Minibinder variants against a diiron oxygenase from Pseudomonadota

Target sequence: MNAALDRIAKHGRSYEDPIAAIDWQAAEAERPWLPKGLLLGPDFQSAMPDDQFIALSRAEYTRLCAAGLWLEGLLINRVTESGLLGLETEEARVMLQEIREETGHSLMFLEMIDRAGHDDRPRLAGTHLLTAIAKRLRIETAEFWAMVFIGETVTDTFAMKALKLSKPADDTICPVAEQVLNLHHREEARHIAAARQFLASRVLGMSRHRRWIFARTLYWLLNLFLEATMYPSSDSLQRAGVLDADNLVLRLRRDPWRQEVAAACAAPAVSLLTREGLISMTQLARRGA

Starting binder sequence: SIFFHIFREYVSNMKDKAALRRFLREEIADAREFIEESEGESDAFQREARRILRTFEDTLRRA

Modelled complex:
């Protein structure tokens, strides 16, 4: 029925245990987990002591891991709750392949959280209302796959920028941290393609009224997810051993460098809104996106 | 409905009152434009669109 889903299912037949694929012995305790070029503007980079940057980088990395765990758990919960009833065989196959891969990703993220000694999952529990909303979404709805698409593309874009910005010799990261991001990124391409297909099929045939509501819903979900994931909390930085955490969070939020990272992470969802005709370029310009 | 639930969550996460008021003014303008462009839709549609607009306006009044 859907040639794109058939291709995704065929590529998903191979599976490699991500825990076994990572060279965990390559860890370097004195190396940050994310590059300075990702997290800090140039003037700020020269002012931060190395030990404080390592702590910041680990807190930011584990926030990414916690966001991944939240999203992967939501996907597993909603797909399995559905019982896969009423789905075409290729849809069910792709969703099961994704769940299989997402549990492997979750294990990698838990290992990184354990190694950091810092766990941001309780802070992301402060997204309780967003989680409560998401747990009501059925896999038959466009809103569910919009949430999945947002989560996958925001986190994958962040990881891709980290990998690219860690290539210069003066901004390299811990080899284990790099391998985890790289493996997750490689597998996430199929998950993003699947979410795009499931979303597109559910948007097709929407009434004009329903499309208007959906566009606003997607835009608001995107901004809720960005707010929850793009900046650390003061509490999480304090727990990671970062000094002057309240002031640092304020500075990071005001830093144009960090604002550009958040905008880049939002770009796939914003592009979806415009390409699917859900919001006009005039409306998007007015909203400042 | 899930639409209004997500809206309330989004509003509750805006700590900056100036940013909140700017957001609400933009949503109100967008809803008014949508209502104007939807001229000729059913009475049920127009009642729902006005309900959405009223919700945004009431939220701005409280902000």
């Amino acid at each position: 029925m859907n040639a794109a889903l058939d291709r995704i299912a065929k590529h998903g037949r191979s599976y490699e245990d991500p825990i076994a694929a990572i060279d965990w012995q390559a860890a370097e305790a004195e190396r940050p987990w994310l590059p300075k070029g990702l997290l800090l503007g140039p003037d700020f980079q020269s002012a931060m002591p190395d030990d404080q940057f390592i702590a910041l980088s680990r807190a930011e990395y584990t926030r990414l891991c916690a966001a991944g765990l939240w999203l992967e758990g939501l996907l597993i919960n909603r797909v399995t709750e559905s019982g896969l009833l009423g789905l075409e065989t290729e849809e069910a196959r792709v969703m099961l392949q994704e769940i299989r891969e997402e549990t492997g990703h979750s294990l990698m993220f838990l290992e990184m959280i354990d190694r950091a000694g810092h766990d941001d999952r309780p802070r992301l529990a402060g997204t309780h209302l967003l989680t409560a909303i998401a747990k009501r979404l059925r896999i038959e709805t466009a809103e569910f796959w919009a949430m999945v698409f947002i989560g996958e593309t925001v986190t994958d874009t962040f990881a891709m920028k980290a990998l690219k910005l860690s290539k210069p010799a003066d901004d390299t990261i811990c080899p284990v941290a790099e391998q985890v991001l790289n493996l997750h990124h490689r597998e996430e391409a199929r998950h993003i393609a699947a979410a795009r297909q499931f979303l597109a099929s559910r948007v097709l045939g929407m009434s004009r009224h329903r499309r208007w509501i959906f566009a606003r819903t997607l835009y608001w979900l995107l901004n809720l997810f960005l707010e929850a994931t793009m900046y650390p909390s003061s509490d999480s930085l304090q727990r990671a051993g970062v000094l002057d955490a309240d002031n640092l969070v304020l500075r990071l939020r005001r830093d144009p460098w960090r604002q550009e990272v958040a905008a880049a992470c939002a770009a796939p969802a914003v592009s979806l809104l415009t390409r699917e005709g859900l919001i006009s370029m005039t409306q998007l310009a007015r909203r400042g996106a | 409905s899930i639409f209004f639930h997500i809206f309330r969550e989004y509003v509750s996460n805006m700590k900056d009152k100036a940013a909140l008021r700017r957001f609400l003014r933009e949503e109100i303008a967008d809803a008014r434009e949508f209502i104007e462009e939807s001229e000729g839709e059913s009475d049920a549609f127009q009642r729902e669109a006005r309900r959405i607009l009223r919700t945004f306006e009431d939220t701005l009044r409280r902000a």

The site on the oxygenase was mostly helical. Its nonpolar surface ran from Leu129 and Ile133 through Leu221 and Leu224 to Trp220, Ile213 and Trp212, bordered by His209 and by Arg136, Arg208, Arg216, Arg286 and Arg287. The 63-residue binder had three helices, with the first and third presenting mainly hydrophobic side chains and the second mixing aromatic and acidic ones. Every residue numbered above 63 here belongs to the target.

All structures and outcomes below are computed predictions, and real binding may differ. Each candidate was made from, and compared with, the parent sequence, meaning the best design up to that point.

Candidate 1. Aspartate in place of Phe7, in the binder's first helix, was predicted to weaken binding greatly. The phenylalanine had rested against the target's Trp220, whereas the variant could not be placed on the target with confidence. A short, charged side chain is costly to strip of water and was probably a poor partner for the indole ring. The starting design remained the parent sequence.

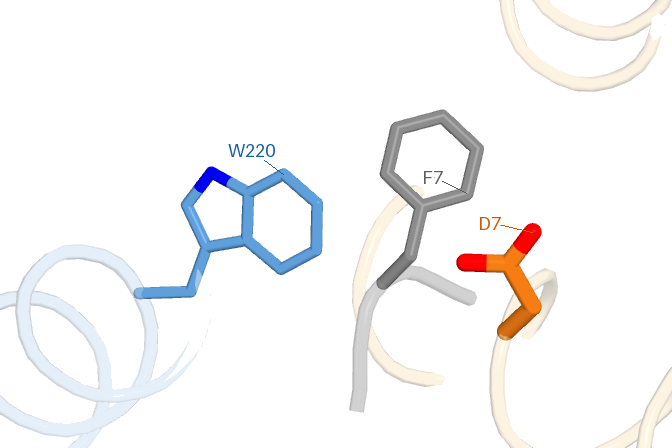
Aspartate in place of Phe7, overlaid on the parent's pose near target Trp220, with the old side chain gray, the new one orange and target residues blue. Here and below, any dashes link polar atoms that lie close in one sampled model; the discussion ignores those that don't recur across predictions.

Candidate 2. Tryptophan in place of Ile6 in the first helix, together with tryptophan in place of Glu33 in the second, gave a large predicted loss. Ile6 had fitted among the target's Ile133, Trp220 and Leu221, and Glu33 had formed a salt bridge with Arg286. No reliable bound arrangement emerged. Crowding at position 6 and loss of the charge pair were both plausible causes, but their effects could not be separated. Neither mutation was kept.

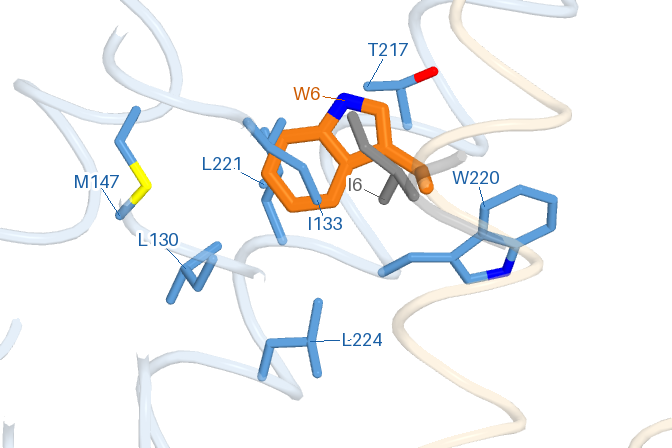
Tryptophan in place of Ile6, overlaid on the parent's pose among target residues including Ile133, Trp220 and Leu221.

Candidate 3. With serine in place of Asn13 in the first helix and threonine in place of Ser38 in the second, the modelled interface improved. Asn13 had lain against the target's Leu224, which the smaller serine only grazed. Ser38 had hydrogen-bonded to Arg208, while threonine instead nestled against Arg208 and His209. The binder's Glu27 also gained a salt bridge to Arg216, and its Phe34 reached Arg208. Threonine's extra methyl group may have tightened the local fit, although neither mutation was tested alone. Both entered the parent sequence.

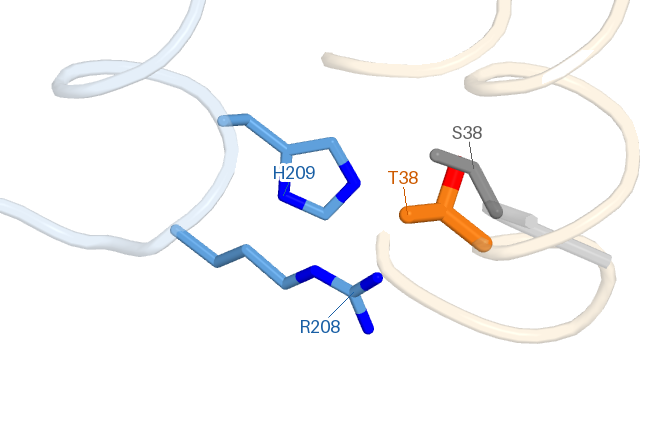
Threonine in place of Ser38, beside target Arg208 and His209.

Candidate 4. Aspartate in place of Ser1, at the binder's amino terminus, left predicted binding essentially unchanged. Neither side chain held a lasting contact with the target, which probably explained the tolerance. Elsewhere, binder Ile6 met Thr217, Tyr10 gained a hydrogen bond to Asn223, and Glu9 lost touch with Leu129, with no clear net effect. The mutation was not carried forward.

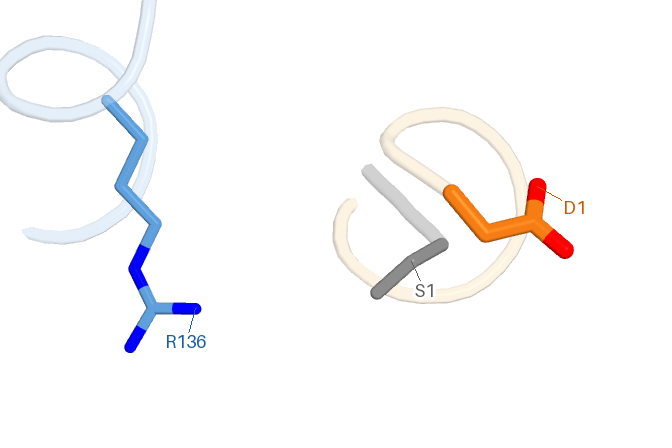
Aspartate in place of Ser1, shown with target Arg136.

Candidate 5. Predicted binding was about the same with tyrosine in place of Ile2, at the start of the first helix. Isoleucine had touched the target's Arg136 and Leu137. Tyrosine kept those contacts, extended to Thr141 and Glu143, and hydrogen-bonded to the backbone of Arg136, while binder Tyr10 bonded to Asn223. The contacts did not explain why this broader footprint brought no benefit. The parent sequence kept Ile2.

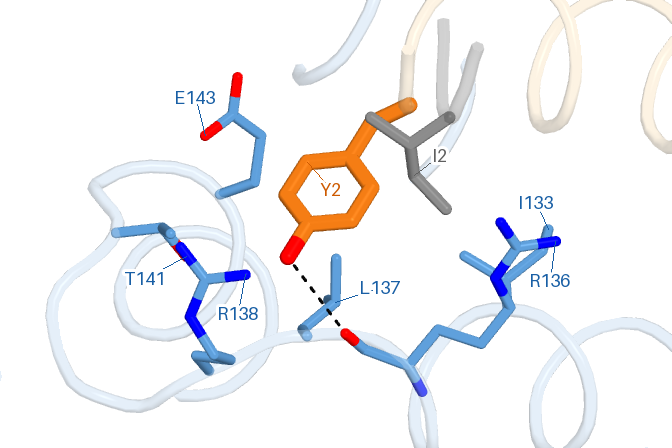
Tyrosine in place of Ile2, with target residues including Arg136, Leu137, Thr141 and Glu143.

Candidate 6. Proline in place of Phe34, within the second helix, was predicted to impair binding severely. The phenyl ring had lain against the target's Arg208, His209 and Trp212, and the variant had no trustworthy placement. Proline lacks both that broad surface and the backbone amide hydrogen that a helix relies on, so it may have disturbed the helix as well as the packing. It was discarded.

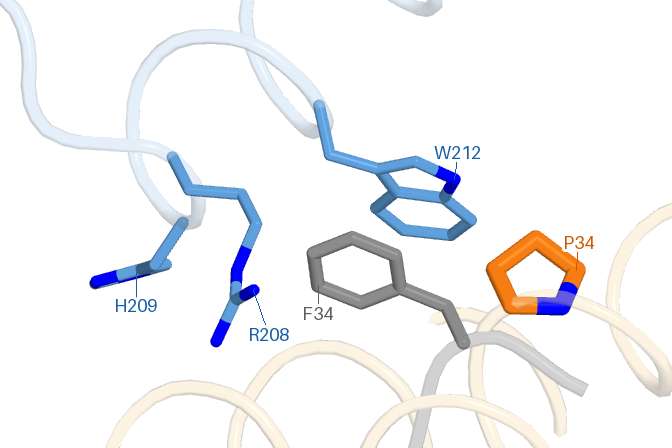
Proline in place of Phe34, near target Arg208, His209 and Trp212.

Candidate 7. The modelled interface deteriorated with threonine in place of Ile52, in the third helix. Isoleucine had spanned the target's Trp212 and Ile213, but threonine reached only Trp212. A hydrogen bond gained between binder Tyr10 and Asn223 did not compensate. Both side chains branch at the beta carbon, so the smaller size and polar hydroxyl of threonine were the likely drawbacks on this nonpolar patch. Ile52 stayed.

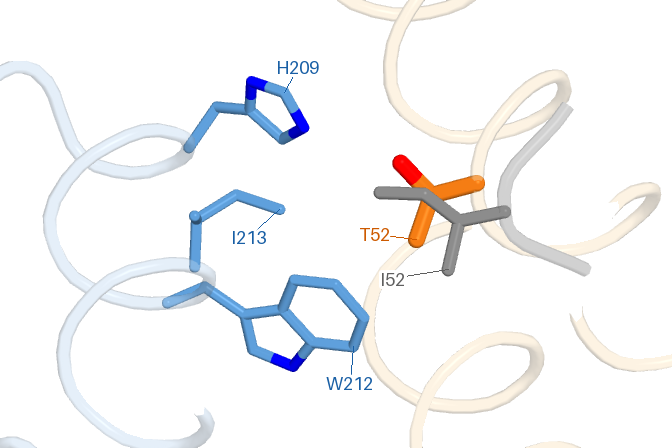
Threonine in place of Ile52, alongside target His209, Trp212 and Ile213.

Candidate 8. Isoleucine in place of Glu9, in the first helix, gave a large predicted gain. Glutamate had sat against the target's Leu129 and Ile133, neither of which could pair with its charge. Isoleucine covered the same residues and also Ala132. Nearby, binder His5 settled against Arg136 and hydrogen-bonded to the Ala132 backbone, and Tyr10 bonded to Asn223. The likeliest explanation was that a hydrophobic patch now faced a hydrocarbon side chain and no longer a carboxylate. This candidate became the parent sequence.

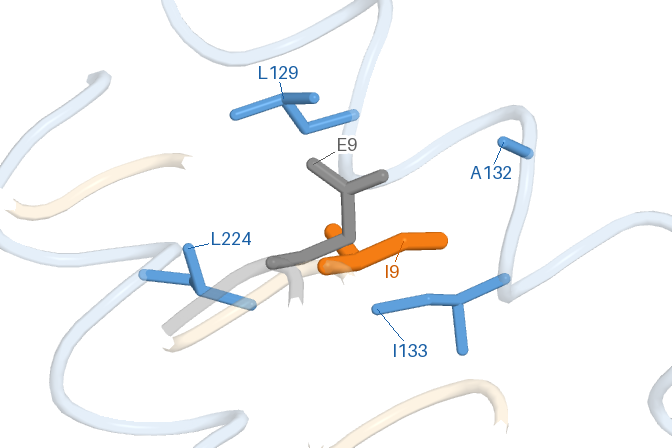
Isoleucine in place of Glu9, with target Leu129, Ala132, Ile133 and Leu224.

Candidate 9. Predicted binding was reduced by isoleucine in place of Phe7. The new side chain still met the target's Trp220, but binder Phe3 no longer did, and His5 lost its hydrogen bond and Ile9 its contact with Ala132. New contacts of Ile2 with Ile133 and Ile9 with Leu224, and a salt bridge from Glu26 to Arg286, did not make up the difference. Taken with the aspartate result, this suggested that position 7 benefited from a flat aromatic ring as well as from being nonpolar. Phe7 was retained.

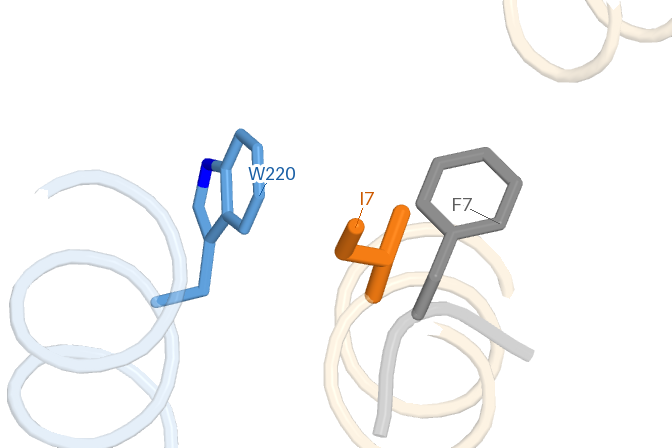
Isoleucine in place of Phe7, next to target Trp220.

Candidate 10. Valine in place of Phe23 and isoleucine in place of Ala31, both in the second helix, were predicted to weaken binding sharply. Phe23 had leaned on the target's Trp220, whereas valine made no stable contact. Position 31 touched Trp212 before and after. The hydrogen bonds from binder His5 to Ala132 and Tyr10 to Asn223 disappeared, Ile9 traded Ala132 for Leu224, and Glu41 gained a bond to His209. A gap beside Trp220, extra bulk beside Trp212, or both may have shifted the binder. The pair was dropped.

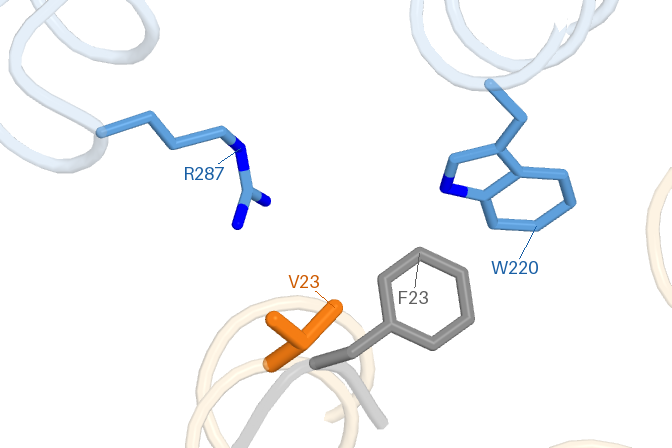
Valine in place of Phe23, shown with target Trp220 and Arg287.

Candidate 11. Isoleucine in place of Glu26, in the second helix, was predicted to strengthen binding. Despite its complementary charge, the glutamate had only brushed the target's Arg286 and Arg287 in the parent sequence. Isoleucine sat against both. Arginine carries a hydrocarbon stretch beneath its charged tip, and covering such a surface may have been worth more than a loose electrostatic attraction. The mutation joined the parent sequence.

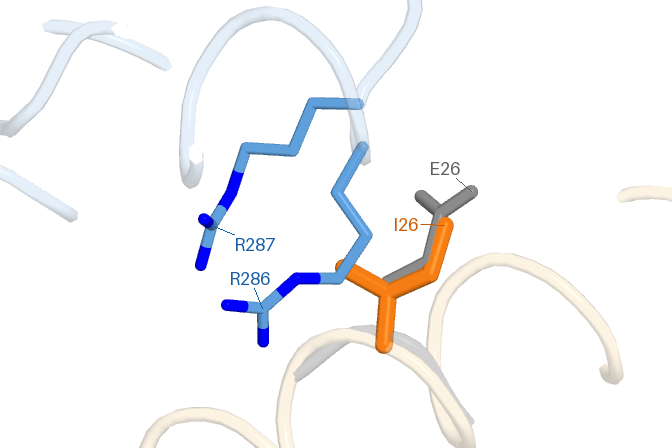
Isoleucine in place of Glu26, beside target Arg286 and Arg287.

Candidate 12. Lysine in place of Glu27, the next residue along, produced a large predicted loss. Glutamate had formed a salt bridge with the target's Arg287 and had both touched and hydrogen-bonded to Trp220. With lysine, the binder's position on the target became uncertain. Reversing the charge probably turned attraction into repulsion in this arginine-rich region. The parent sequence kept Glu27.

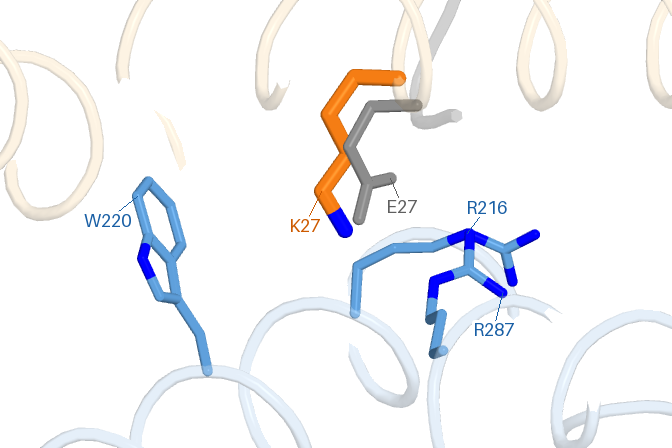
Lysine in place of Glu27, near target Arg216, Trp220 and Arg287.

Candidate 13. Glycine in place of Phe45, in the third helix, was predicted to improve binding. The ring had rested on the target's Ser207 and His209, while glycine made only glancing contact with His209. However, binder Thr38 and Gln46 both gained hydrogen bonds to that histidine. Removing the ring may have let these polar groups approach, outweighing the lost packing and glycine's usual cost in a helix. Gly45 was carried forward.

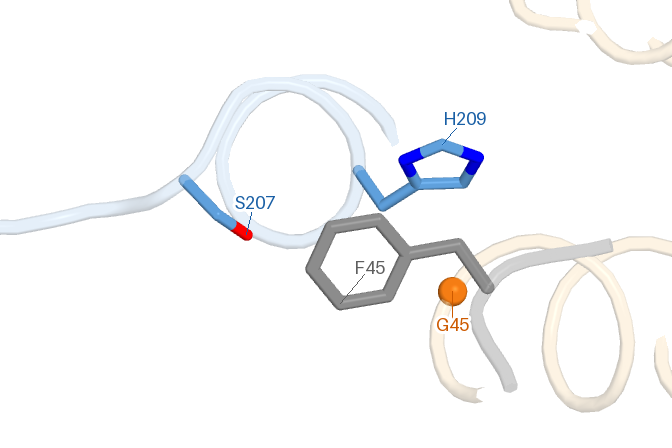
Glycine in place of Phe45, with target Ser207 and His209.

Candidate 14. With valine in place of Ile26 and tryptophan in place of Glu27, predicted binding was reduced. Valine kept contact with the target's Arg287 but not Arg286. Tryptophan lay against Trp220, giving up the salt bridges that Glu27 had made to Arg216 and Arg287. Binder Glu33 also lost its bridge to Arg286, and Tyr10 its hydrogen bond to Asn223. Lost charge pairing was a plausible cause, though the shorter side chain at position 26 could have contributed. Neither mutation was adopted.

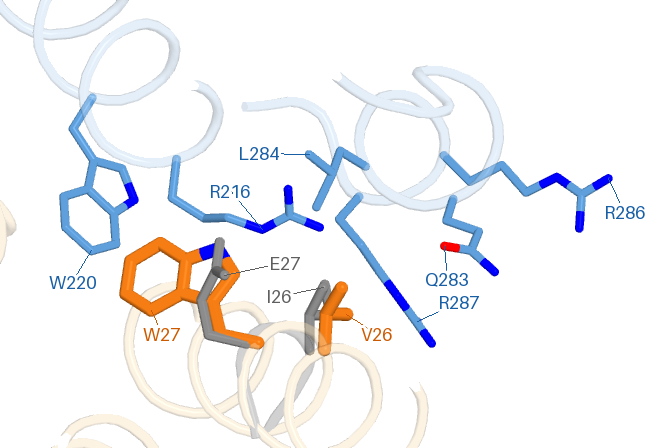
Tryptophan in place of Glu27 and valine in place of Ile26, among target residues including Arg216, Trp220, Arg286 and Arg287.

Candidate 15. Valine in place of Ile9 made no appreciable difference to predicted binding. Valine still covered the target's Leu129 and Ile133 but did not reach Ala132, and binder Ile6 lost contact with Leu221. This supported the inference that a nonpolar side chain at position 9 mattered more than the particular contact with Ala132. Ile9 remained in the parent sequence.

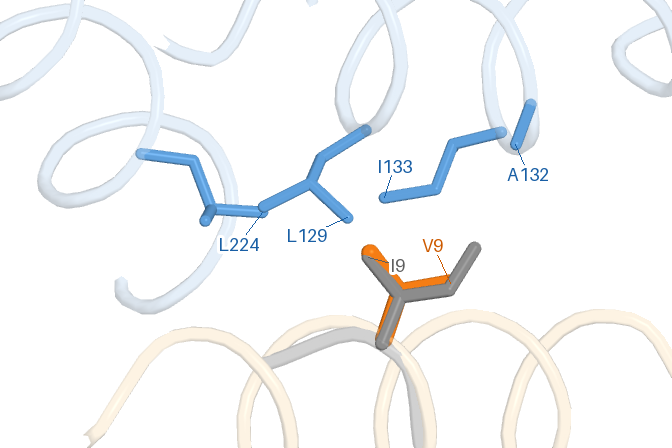
Valine in place of Ile9, with target Leu129, Ala132, Ile133 and Leu224.

The best design overall was candidate 13, which showed a large predicted gain over the start and a confidently modelled interface. It carried isoleucine in place of Glu9, serine in place of Asn13, isoleucine in place of Glu26, threonine in place of Ser38 and glycine in place of Phe45.

Final binder sequence: SIFFHIFRIYVSSMKDKAALRRFLRIEIADAREFIEETEGESDAGQREARRILRTFEDTLRRA

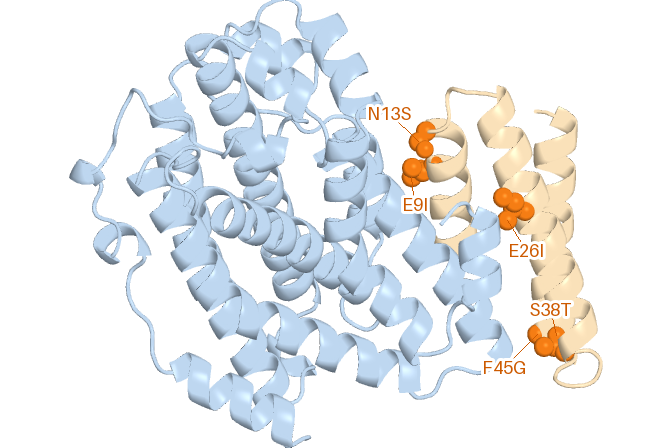
The whole final complex, with the target pale blue, the binder pale orange and the side chains that differ from the start as orange spheres.

Against this target, the predictions favored a hydrophobic center built around its Trp220 and Trp212. Binder Phe3, Ile6, Phe7, Tyr10, Phe23 and Phe56 surrounded Trp220, while Ala31, Phe34, Ala49 and Ile52 met Trp212. Single mutations supported phenylalanine at positions 7 and 34, the latter compared only with proline, and isoleucine over threonine at 52. Position 9 was best served by isoleucine or valine facing the target's Leu129 and Ile133.

Around that center, the predictions favored an acidic residue at binder position 27, with Asp30, Glu33, Glu37 and Glu41 also pairing with target arginines, but isoleucine at 26. Near the target's His209, they favored glycine at 45, alongside hydrogen bonds from Thr38 and Gln46. The changes tried at positions 1 and 2 mattered little. The models argued against negative charge at 7 or 9, positive charge at 27 and proline at 34. Less certainly, because these came only in pairs, they also disfavored tryptophan at 6, 27 or 33, a smaller residue at 23 and a bulkier one at 31.